# A nanobody against an archaeal DUF5655 domain-containing protein

The target is a DUF5655 domain-containing protein from Archaea.

Target sequence: MSKSLNDIYDKLINALYLKYKHIIKRVTSQYRGNRIIKVRIIFLDNSFLDIFWSSSGKYSLHWERRHIDNTLYRYDNAPHWKDIPTFPKHFHNGSEDNVTISNLPDNPFEAIMQFLDFIAHMLMKK

Starting nanobody, numbered sequentially rather than by an antibody scheme: QVQLVESGGGLVQAGGSLRLSCAVSGRTSRIYTYGWFRQAPGKEREFVAGIYRVGGRTYVADSAKGRFTISRDNAKNSVYLQMDSLKPEDTALYYCAASRALILNNIGDPDEYDYWGQGTQVTVSS

Backbone model:
């Protein structure tokens, strides 16, 4: 059972290089003490993905594009959207107000890889 | 804080070999990219080779490809540059550098590196 970003970080870094280096400029991390509290993946178009995933299973995977085309995409499980069938999991699809179901896996590594595939597909269509 | 100390420079005849070492100390767990750069008198600092902390993947500049090899010894916290088939144009002050980012593109940009050593002189005579 994965407990934190620290537990998967080396595996994540290796996968980013092997599968996604063609869209990524750099990867940085924010720490509190020895714990990784946020991973930022900066893409070649200067959009970025912010990854938060706590040991309790709270997460936010936020792809920021508002400075480029005024959109954002975020998977999170904050319990604010009770009407969504996948509650508490949900997806902000293009804007904060457009909230839909989330099909992300519960495993942190698999979830991050799935969202990166979505991002890679979106970046290649342009 | 991270400190980098280069060694192994010296005077060598063309066609000869040298091995540069970079001893890395301090908070090394937050370093994800290492690089070797060089600067000849009157010239801009230029990228020679880079290596990632995770996975051990390497890049070598075109001017050094086939002649220079970068490597790491994780147990010794050291980065090495093996230089073979040396040429007079390899004469320069060689710097070890480190970045807290995983630099997937622009690994040769010195502005991406947070920490620098003082350099070790390599002089190749004809």
């Amino acid at each position: 059972m994965s407990k934190s970003l620290n537990d998967i970080y080396d595996k994540l870094i290796n996968a980013l290089y092997l599968k996604y280096k063609h869209i990524i400029k750099r990867v940085t991390s924010q720490y509190r003490g020895n714990r990784i509290i946020k991973v930022r993946i900066i893409f070649l178009d200067n959009s970025f993905l912010d990854i938060f995933w706590s040991s309790s299973g709270k997460y936010s995977l936020h792809w920021e594009r508002r400075h480029i085309d005024n959109t954002l995409y975020r998977y999170d499980n904050a319990p604010h959207w009770k009407d969504i069938p996948t509650f508490p999991k949900h997806f902000h699809n293009g804007s904060e107000d457009n909230v839909t179901i989330s099909n992300l896996p519960d495993n942190p590594f698999e979830a991050i890889m799935q969202f990166l595939d979505f991002i890679a597909h979106m970046l290649m269509k342009k | 804080q991270v400190q980098l100390v280069e060694s192994g420079g010296g005077l060598v005849q063309a066609g000869g070999s040298l091995r540069l070492s970079c001893a890395v100390s301090g908070r090394t767990s937050r370093i994800y990219t290492y690089g070797w750069f060089r600067q000849a008198p009157g010239k801009e600092r230029e990228f020679v080779a880079g290596i990632y902390r995770v996975g051990g993947r390497t890049y070598v500049a075109d001017s050094a490809k086939g002649r220079f090899t970068i490597s790491r010894d994780n147990a010794k916290n050291s980065v090495y540059l093996q230089m073979d088939s040396l040429k007079p144009e390899d004469t320069a002050l060689y710097y070890c550098a480190a970045s807290r980012a995983l630099i997937l593109n622009n690994i040769g940009d010195p502005d991406e590196y947070d920490y620098w050593g003082q350099g070790t002189q390599v002089t190749v005579s004809s």

Every structure and binding outcome here is a computed prediction, not a measurement.

## The CDR loops across the target's helix and strand

Variant 1 introduces p.Arg30Tyr, p.Gly55His, p.Ala101Met and p.Leu102Trp into the starting nanobody. In CDR1, Arg30 contacts target Tyr31 and Gly33; in CDR2, Gly55 grazes target Asn14. In CDR3, Ala101 meets target Arg26, while Leu102 lies against target Ile13 and Val27 and pairs backbones with the latter. Predicted binding is much weaker, with no reliable placement. Crowding by the larger side chains is plausible, and the starting design remains the template.

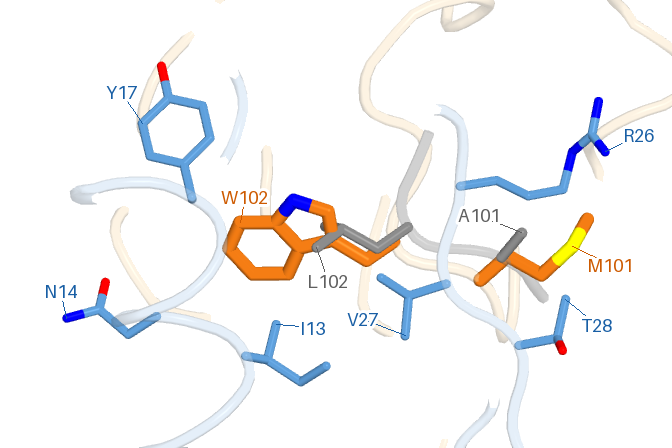
Mutations p.Leu102Trp and p.Ala101Met near target Ile13, Arg26 and Val27, with old side chains gray, new ones orange and target residues blue. Only one of the repeated predictions is pictured each time, with dashes for its possible hydrogen bonds; the text goes by what most predictions agree on, which may be fewer bonds.

Variant 2 combines p.Val54Trp, p.Arg57Pro, p.Tyr59Arg and p.Leu104Val. Val54 touches target Asp10 and Ile13, Arg57 hydrogen-bonds to target Asn14, and Arg57, Tyr59 and Leu104 surround target Tyr17. It is predicted to bind more tightly and becomes the template. Trp54 spans target Ile13 and Tyr17, Pro57 rests on that tyrosine, and Arg59 has no lasting contact. Val104 keeps leucine's contacts, including the backbone bond to target Lys25. Better nonpolar packing along the helix may outweigh the lost polar bonds.

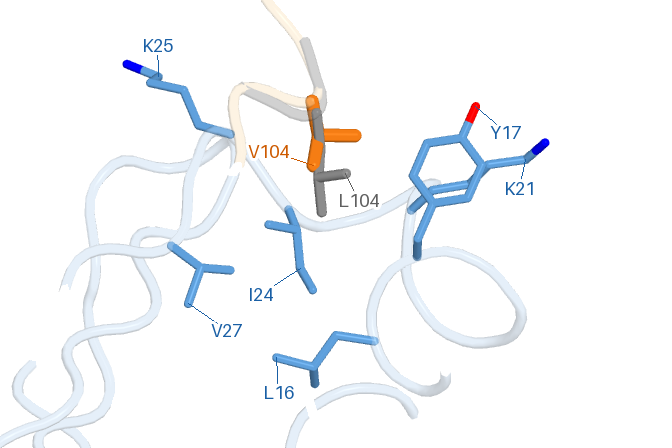
Mutation p.Leu104Val among target Tyr17, Lys21, Ile24 and Lys25.

Variant 3 carries p.Arg27Gly, p.Ile103Arg and p.Asn105Ser. Arg27 brushes target Gly33 and Asn34, Ile103 skims target Lys25 and Arg26, and Asn105 pairs backbones with that lysine and contacts target Leu44. The set is computed to be highly unfavorable, and no dependable complex emerges. Arginine at 103 may be repelled by the strand's positive side chains.

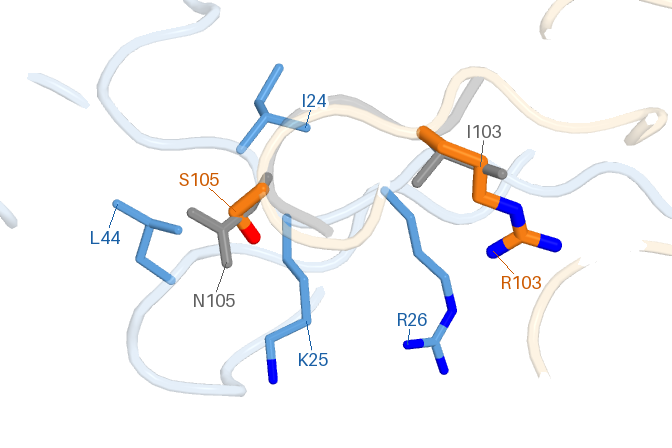
Mutations p.Asn105Ser and p.Ile103Arg near target Lys25, Arg26 and Leu44.

Variant 4 makes p.Tyr32Asn, p.Arg53Gln, p.Leu102Asp and p.Val104Pro. Tyr32 covers target Tyr9 and Ile13 and hydrogen-bonds to target Asp10, with which Arg53 forms a salt bridge. Leu102 and Val104 hold the target strand. This is a poorer predicted binder, in a shifted pose. Asn32 and Asp102 hydrogen-bond to target Tyr9, but the salt bridge disappears. Pro104 loses the backbone bond to target Lys25, probably because proline has no amide hydrogen to donate.

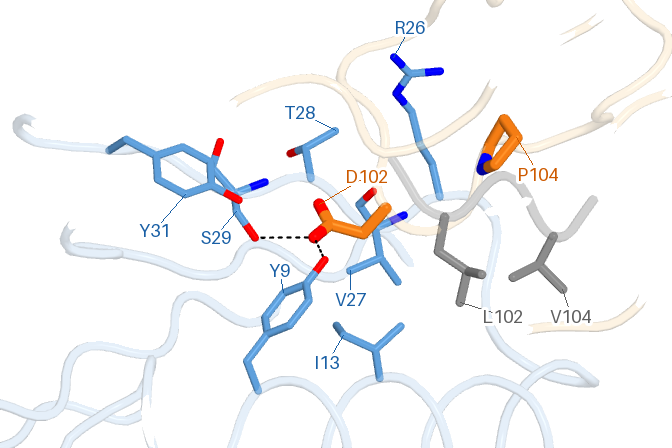
Mutations p.Leu102Asp and p.Val104Pro with target Tyr9, Ile13, Val27 and Ser29.

Variant 5 applies p.Trp54Ile, p.Leu102Phe and p.Val104Leu, replacing residues that cover target Ile13, Tyr17, Ile24 and Val27. Predicted binding is weaker. Phe102 adds contact with target Tyr17 and Leu104 matches valine's contacts, but Ile54 hardly reaches the helix. Binder Tyr32 and Arg53 both lose their bonds to target Asp10, which may explain the decline.

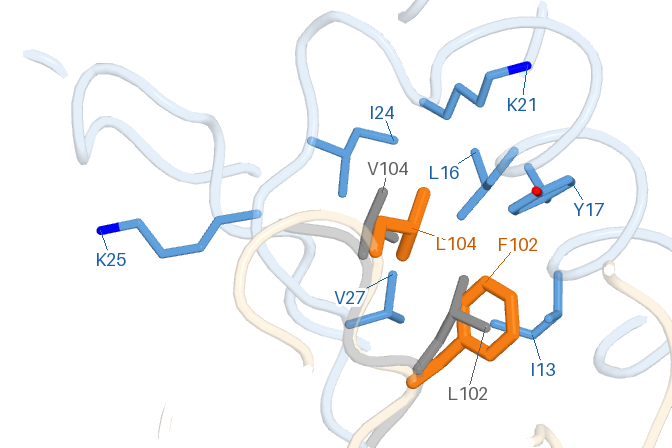
Mutations p.Val104Leu and p.Leu102Phe beside target Ile13, Tyr17, Ile24 and Val27.

## CDR1 and its neighbors

Variant 6 brings p.Arg27Leu, p.Tyr32Ala and p.Pro57Leu. Arg27 lies at the fringe near target Gly33, Tyr32 sits on target Tyr9, Asp10 and Ile13, and Pro57 meets target Tyr17. The changes are predicted to impair binding severely. Leu27 and Ala32 make no sustained contact. Leu57 still touches target Tyr17, but binder Trp54 and Val104 no longer do. Removing the Tyr32 ring probably leaves a gap over the helix.

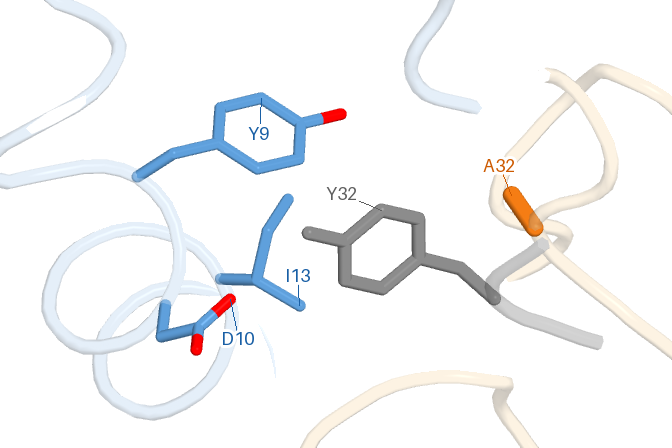
Mutation p.Tyr32Ala opposite target Tyr9, Asp10 and Ile13.

In variant 7, the mutations are p.Arg30Leu, p.Ile103Gln and p.Val104Trp. Arg30 lies along target Tyr31 and hydrogen-bonds to target Gly33 and Asn34. Ile103 skims the strand, and Val104 nestles among target Tyr17, Lys21 and Ile24. It is predicted to bind far more weakly, and its position is uncertain. Leucine cannot make arginine's side-chain hydrogen bonds, and tryptophan may overfill the space at 104.

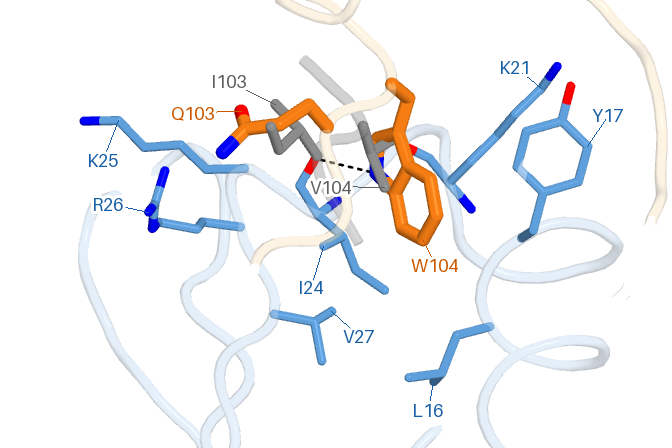
Mutations p.Val104Trp and p.Ile103Gln near target Tyr17, Lys21, Ile24 and Lys25.

Variant 8 groups p.Arg30Leu, p.Tyr32Asn, p.Tyr52Ser and p.Leu102Trp. The original residues touch target Tyr31, Tyr9, Tyr17 and Val27, respectively. Predicted binding is much weaker, without a credible docking. Losing aromatic cover on the helix could be responsible, but all three CDRs change at once.

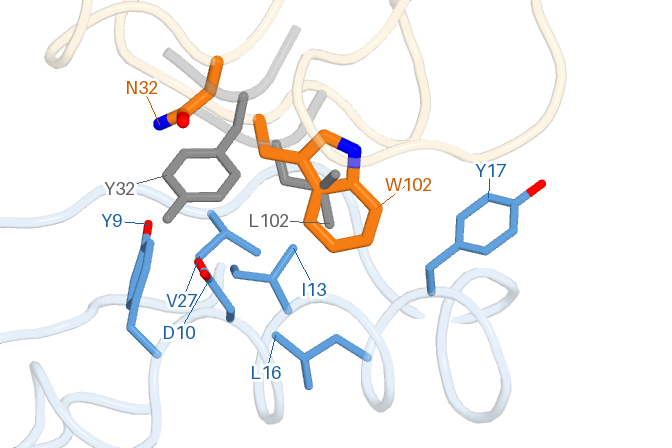
Mutations p.Leu102Trp and p.Tyr32Asn around target Tyr9, Ile13 and Val27.

## CDR3 along the positively charged strand

Variant 9 consists of p.Arg100Gly, p.Asn105Asp and p.Glu112Arg. Arg100 has no persistent target contact, Asn105 meets target Lys25 and Leu44, and Glu112 forms a salt bridge with target Arg26. The combination is computed to be favorable and becomes the template. Gly100 stays clear of the target, Asp105 retains asparagine's contacts, and Arg112 lies against target Arg26 despite their like charges. The contacts do not explain the gain, though a negative charge near target Lys25 may help.

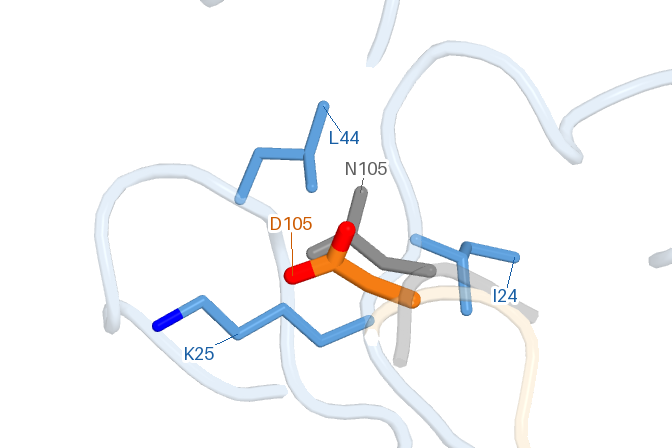
Mutation p.Asn105Asp beside target Ile24, Lys25 and Leu44.

Variant 10 has p.Arg59Tyr, p.Leu102His and p.Asp105Glu. Arg59 grazes target Tyr17, Leu102 bridges target Ile13 and Val27, and Asp105 adjoins target Lys25. It is a much poorer predicted binder, with no trustworthy pose. Tyrosine at 59 was accommodated in the starting design and glutamate preserves the charge at 105, so suspicion falls on polar histidine between nonpolar side chains.

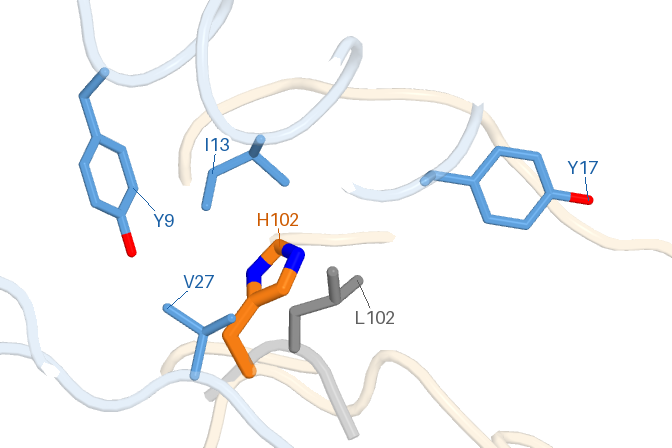
Mutation p.Leu102His near target Ile13 and Val27.

Variant 11 joins p.Trp54Ile, p.Ala101Tyr, p.Ile103Leu and p.Arg112Gly. Trp54 covers target Ile13 and Tyr17, Ala101 and Ile103 lightly touch the strand, and Arg112 meets target Arg26. Together they are predicted to impair binding greatly, leaving the complex unresolved. Isoleucine may again fit poorly at 54, or tyrosine at 101 may crowd the strand.

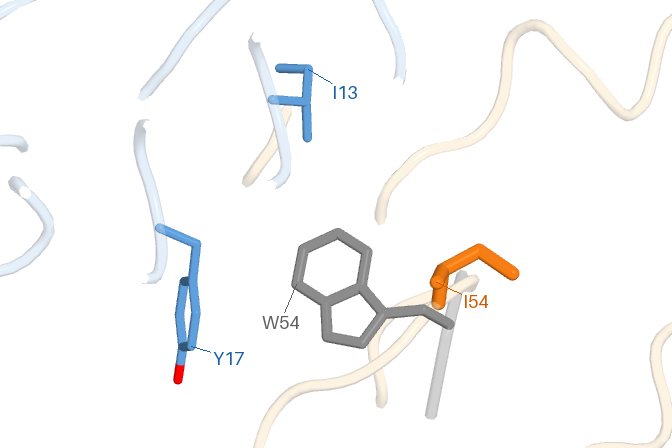
Mutation p.Trp54Ile by target Ile13 and Tyr17, with the variant laid onto the template's pose.

## The helix face and the adjoining strand

Variant 12 introduces p.Arg30Tyr, p.Arg53Lys and p.Pro57Val. Arg30 engages target Tyr31, Gly33 and Asn34, Arg53 pairs with target Asp10, and Pro57 leans on target Tyr17. It is predicted to bind more weakly. Lys53 keeps the salt bridge, and Tyr30 keeps the hydrogen bond to target Gly33 but not to Asn34. Val57 leaves target Tyr17, and binder Tyr32 leaves target Tyr9. These small losses may add up.

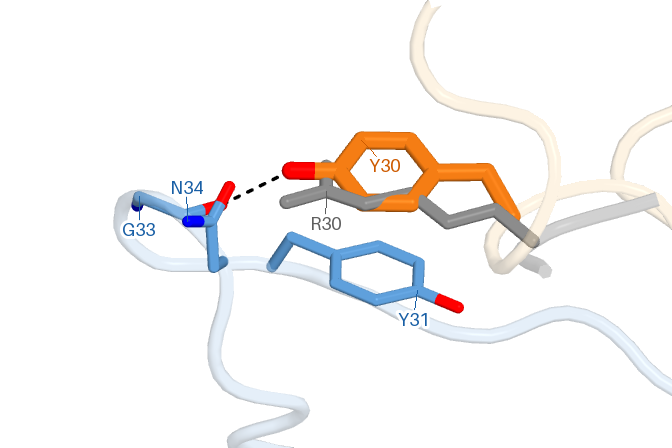
Mutation p.Arg30Tyr against target Tyr31, Gly33 and Asn34.

Variant 13 carries p.Tyr52Arg, p.Arg53Val and p.Leu102Tyr, at positions that contact target Tyr17, Asp10 and Ile13, respectively. Predicted binding is far weaker, and the nanobody finds no convincing position. Valine cannot form the salt bridge, and tyrosine may be too large at 102.

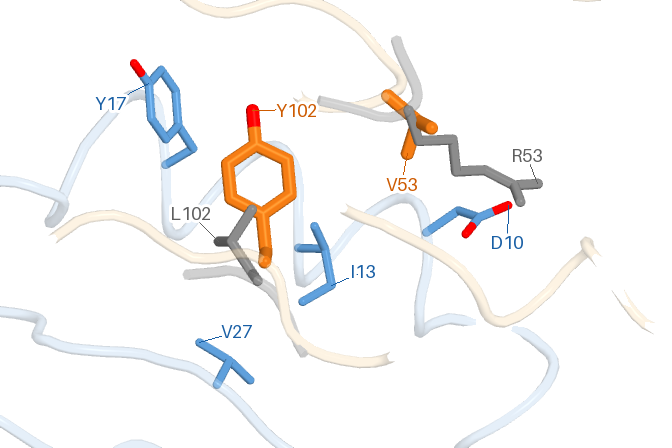
Mutations p.Leu102Tyr and p.Arg53Val near target Asp10, Ile13 and Val27, with the variant laid onto the template's pose.

Variant 14 combines p.Thr33Ile, p.Leu102Tyr and p.Pro110Glu. Of the old residues, only Leu102 consistently touches the target, at Ile13 and Val27. The result is computed to be highly unfavorable, with no reliable structure for the complex. This points toward tyrosine at 102, although the other mutations could distort the nanobody's loops.

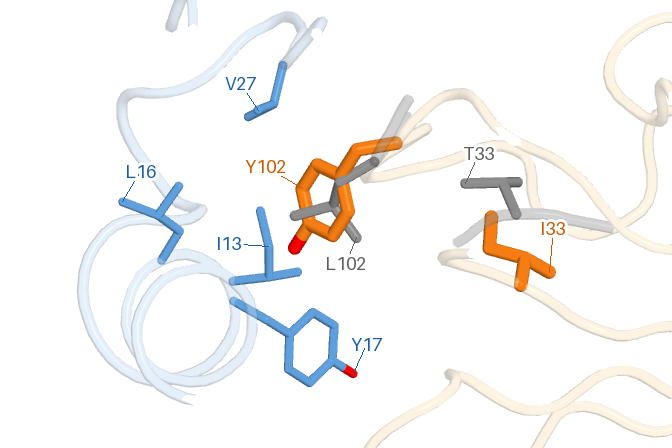
Mutations p.Leu102Tyr and p.Thr33Ile, with target Ile13, Tyr17 and Val27.

## CDR3 at target Lys25 and CDR2 at the helix

Variant 15 makes p.Gly100Phe, p.Val104Gln, p.Asp105Leu and p.Arg112Trp. Gly100 is off the interface, Val104 touches target Lys21 and Ile24, Asp105 meets target Lys25, and Arg112 meets target Arg26. It is a far poorer predicted binder and cannot be placed with confidence. The swaps plausibly invert the preferred chemistry, putting a polar group by isoleucine and a nonpolar one by lysine.

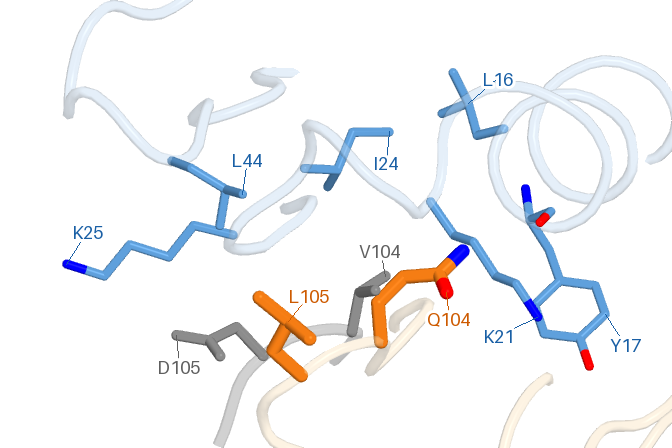
Mutations p.Val104Gln and p.Asp105Leu near target Lys21, Ile24, Lys25 and Leu44.

Variant 16 applies p.Trp54Val, p.Pro57Ala and p.Asp105Glu. Trp54 and Pro57 share target Tyr17, with Trp54 also on Ile13, while Asp105 contacts target Lys25 and Leu44. Predicted binding is stronger, and this becomes the template. The restored Val54 fits against target Asp10, Ile13 and Asn14, and Ala57 still touches target Tyr17. Glu105 adds a salt bridge to target Lys25, probably through its longer reach. Its presence here suggests that it was not, by itself, the problem in variant 10.

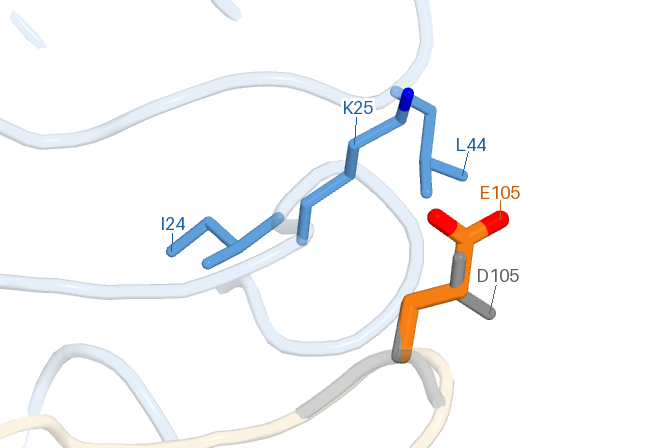
Mutation p.Asp105Glu beside target Lys25 and Leu44.

Variant 17 brings p.Tyr32Lys, p.Val54Ile and p.Gly55Phe. Tyr32 and Val54 both contact target Asp10 and Ile13, and Gly55 just reaches target Asn14. It is predicted to bind much more weakly, with no well-defined pose. Lysine lacks the flat ring at 32, and the added bulk in CDR2 may collide with the helix.

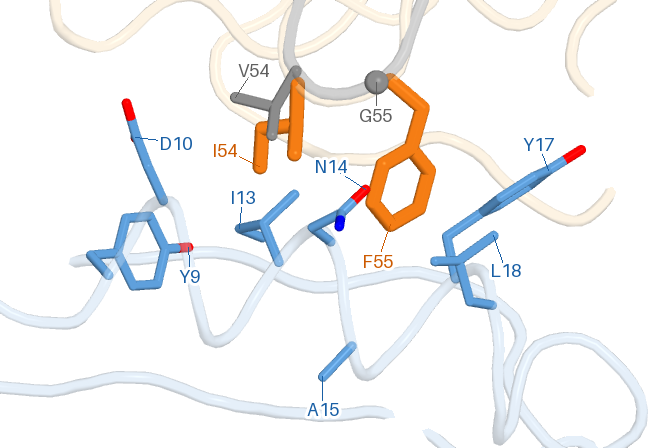
Mutations p.Gly55Phe and p.Val54Ile near target Asp10, Ile13 and Asn14, with the variant laid onto the template's pose.

Variant 18 contains p.Arg30Leu, p.Tyr52Ala and p.Leu102Met. Arg30 holds the target's Gly33 loop, Tyr52 lies against target Tyr17, and Leu102 spans target Ile13 and Val27. The set is predicted to impair binding sharply and yields no dependable placement. Methionine is a mild substitution, so losing arginine's hydrogen bonds and the Tyr52 ring may matter more.

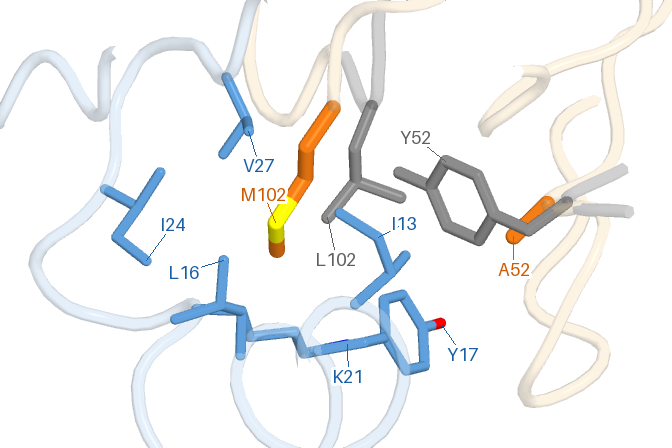
Mutations p.Leu102Met and p.Tyr52Ala around target Ile13, Tyr17 and Val27.

## The resulting interface

Variant 16 is the best design, with a confidently modelled interface and far stronger predicted binding than the start. Its net mutations are p.Arg57Ala, p.Tyr59Arg, p.Arg100Gly, p.Leu104Val, p.Asn105Glu and p.Glu112Arg.

Final sequence: QVQLVESGGGLVQAGGSLRLSCAVSGRTSRIYTYGWFRQAPGKEREFVAGIYRVGGATRVADSAKGRFTISRDNAKNSVYLQMDSLKPEDTALYYCAASGALIVENIGDPDRYDYWGQGTQVTVSS

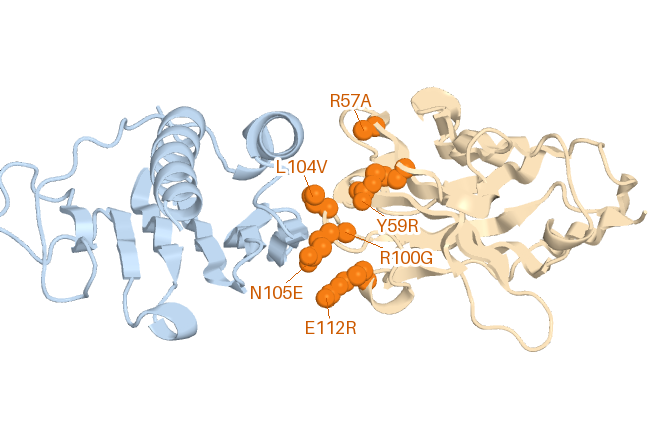
The whole final complex, with the target pale blue, the binder pale orange and side chains that differ from the start as orange spheres.

No mutation was tested alone, so the preferences at each position are inferences. The predictions favor a CDR3 that pairs backbones with target Lys25 and Val27. Binder position 102 suits leucine, against target Ile13 and Val27; every variant replacing it is a poorer predicted binder. Position 104 suits a compact aliphatic residue, and 105 an acidic one, with glutamate reaching target Lys25. A salt bridge to target Arg26 appears dispensable.

On the target helix, the predictions favor binder Tyr32 over Tyr9 and Ile13, binder Arg53 opposite Asp10, and binder Tyr52 with a small residue at 57 against Tyr17. Position 54 accepts valine or tryptophan. Binder Arg30 supplies hydrogen bonds to the target loop at Gly33 and Asn34.

The predictions argue against aromatic or polar residues at binder position 102, proline, glutamine or tryptophan at 104, isoleucine at 54, bulk at 55 or 101, and removing the rings at 32 and 52.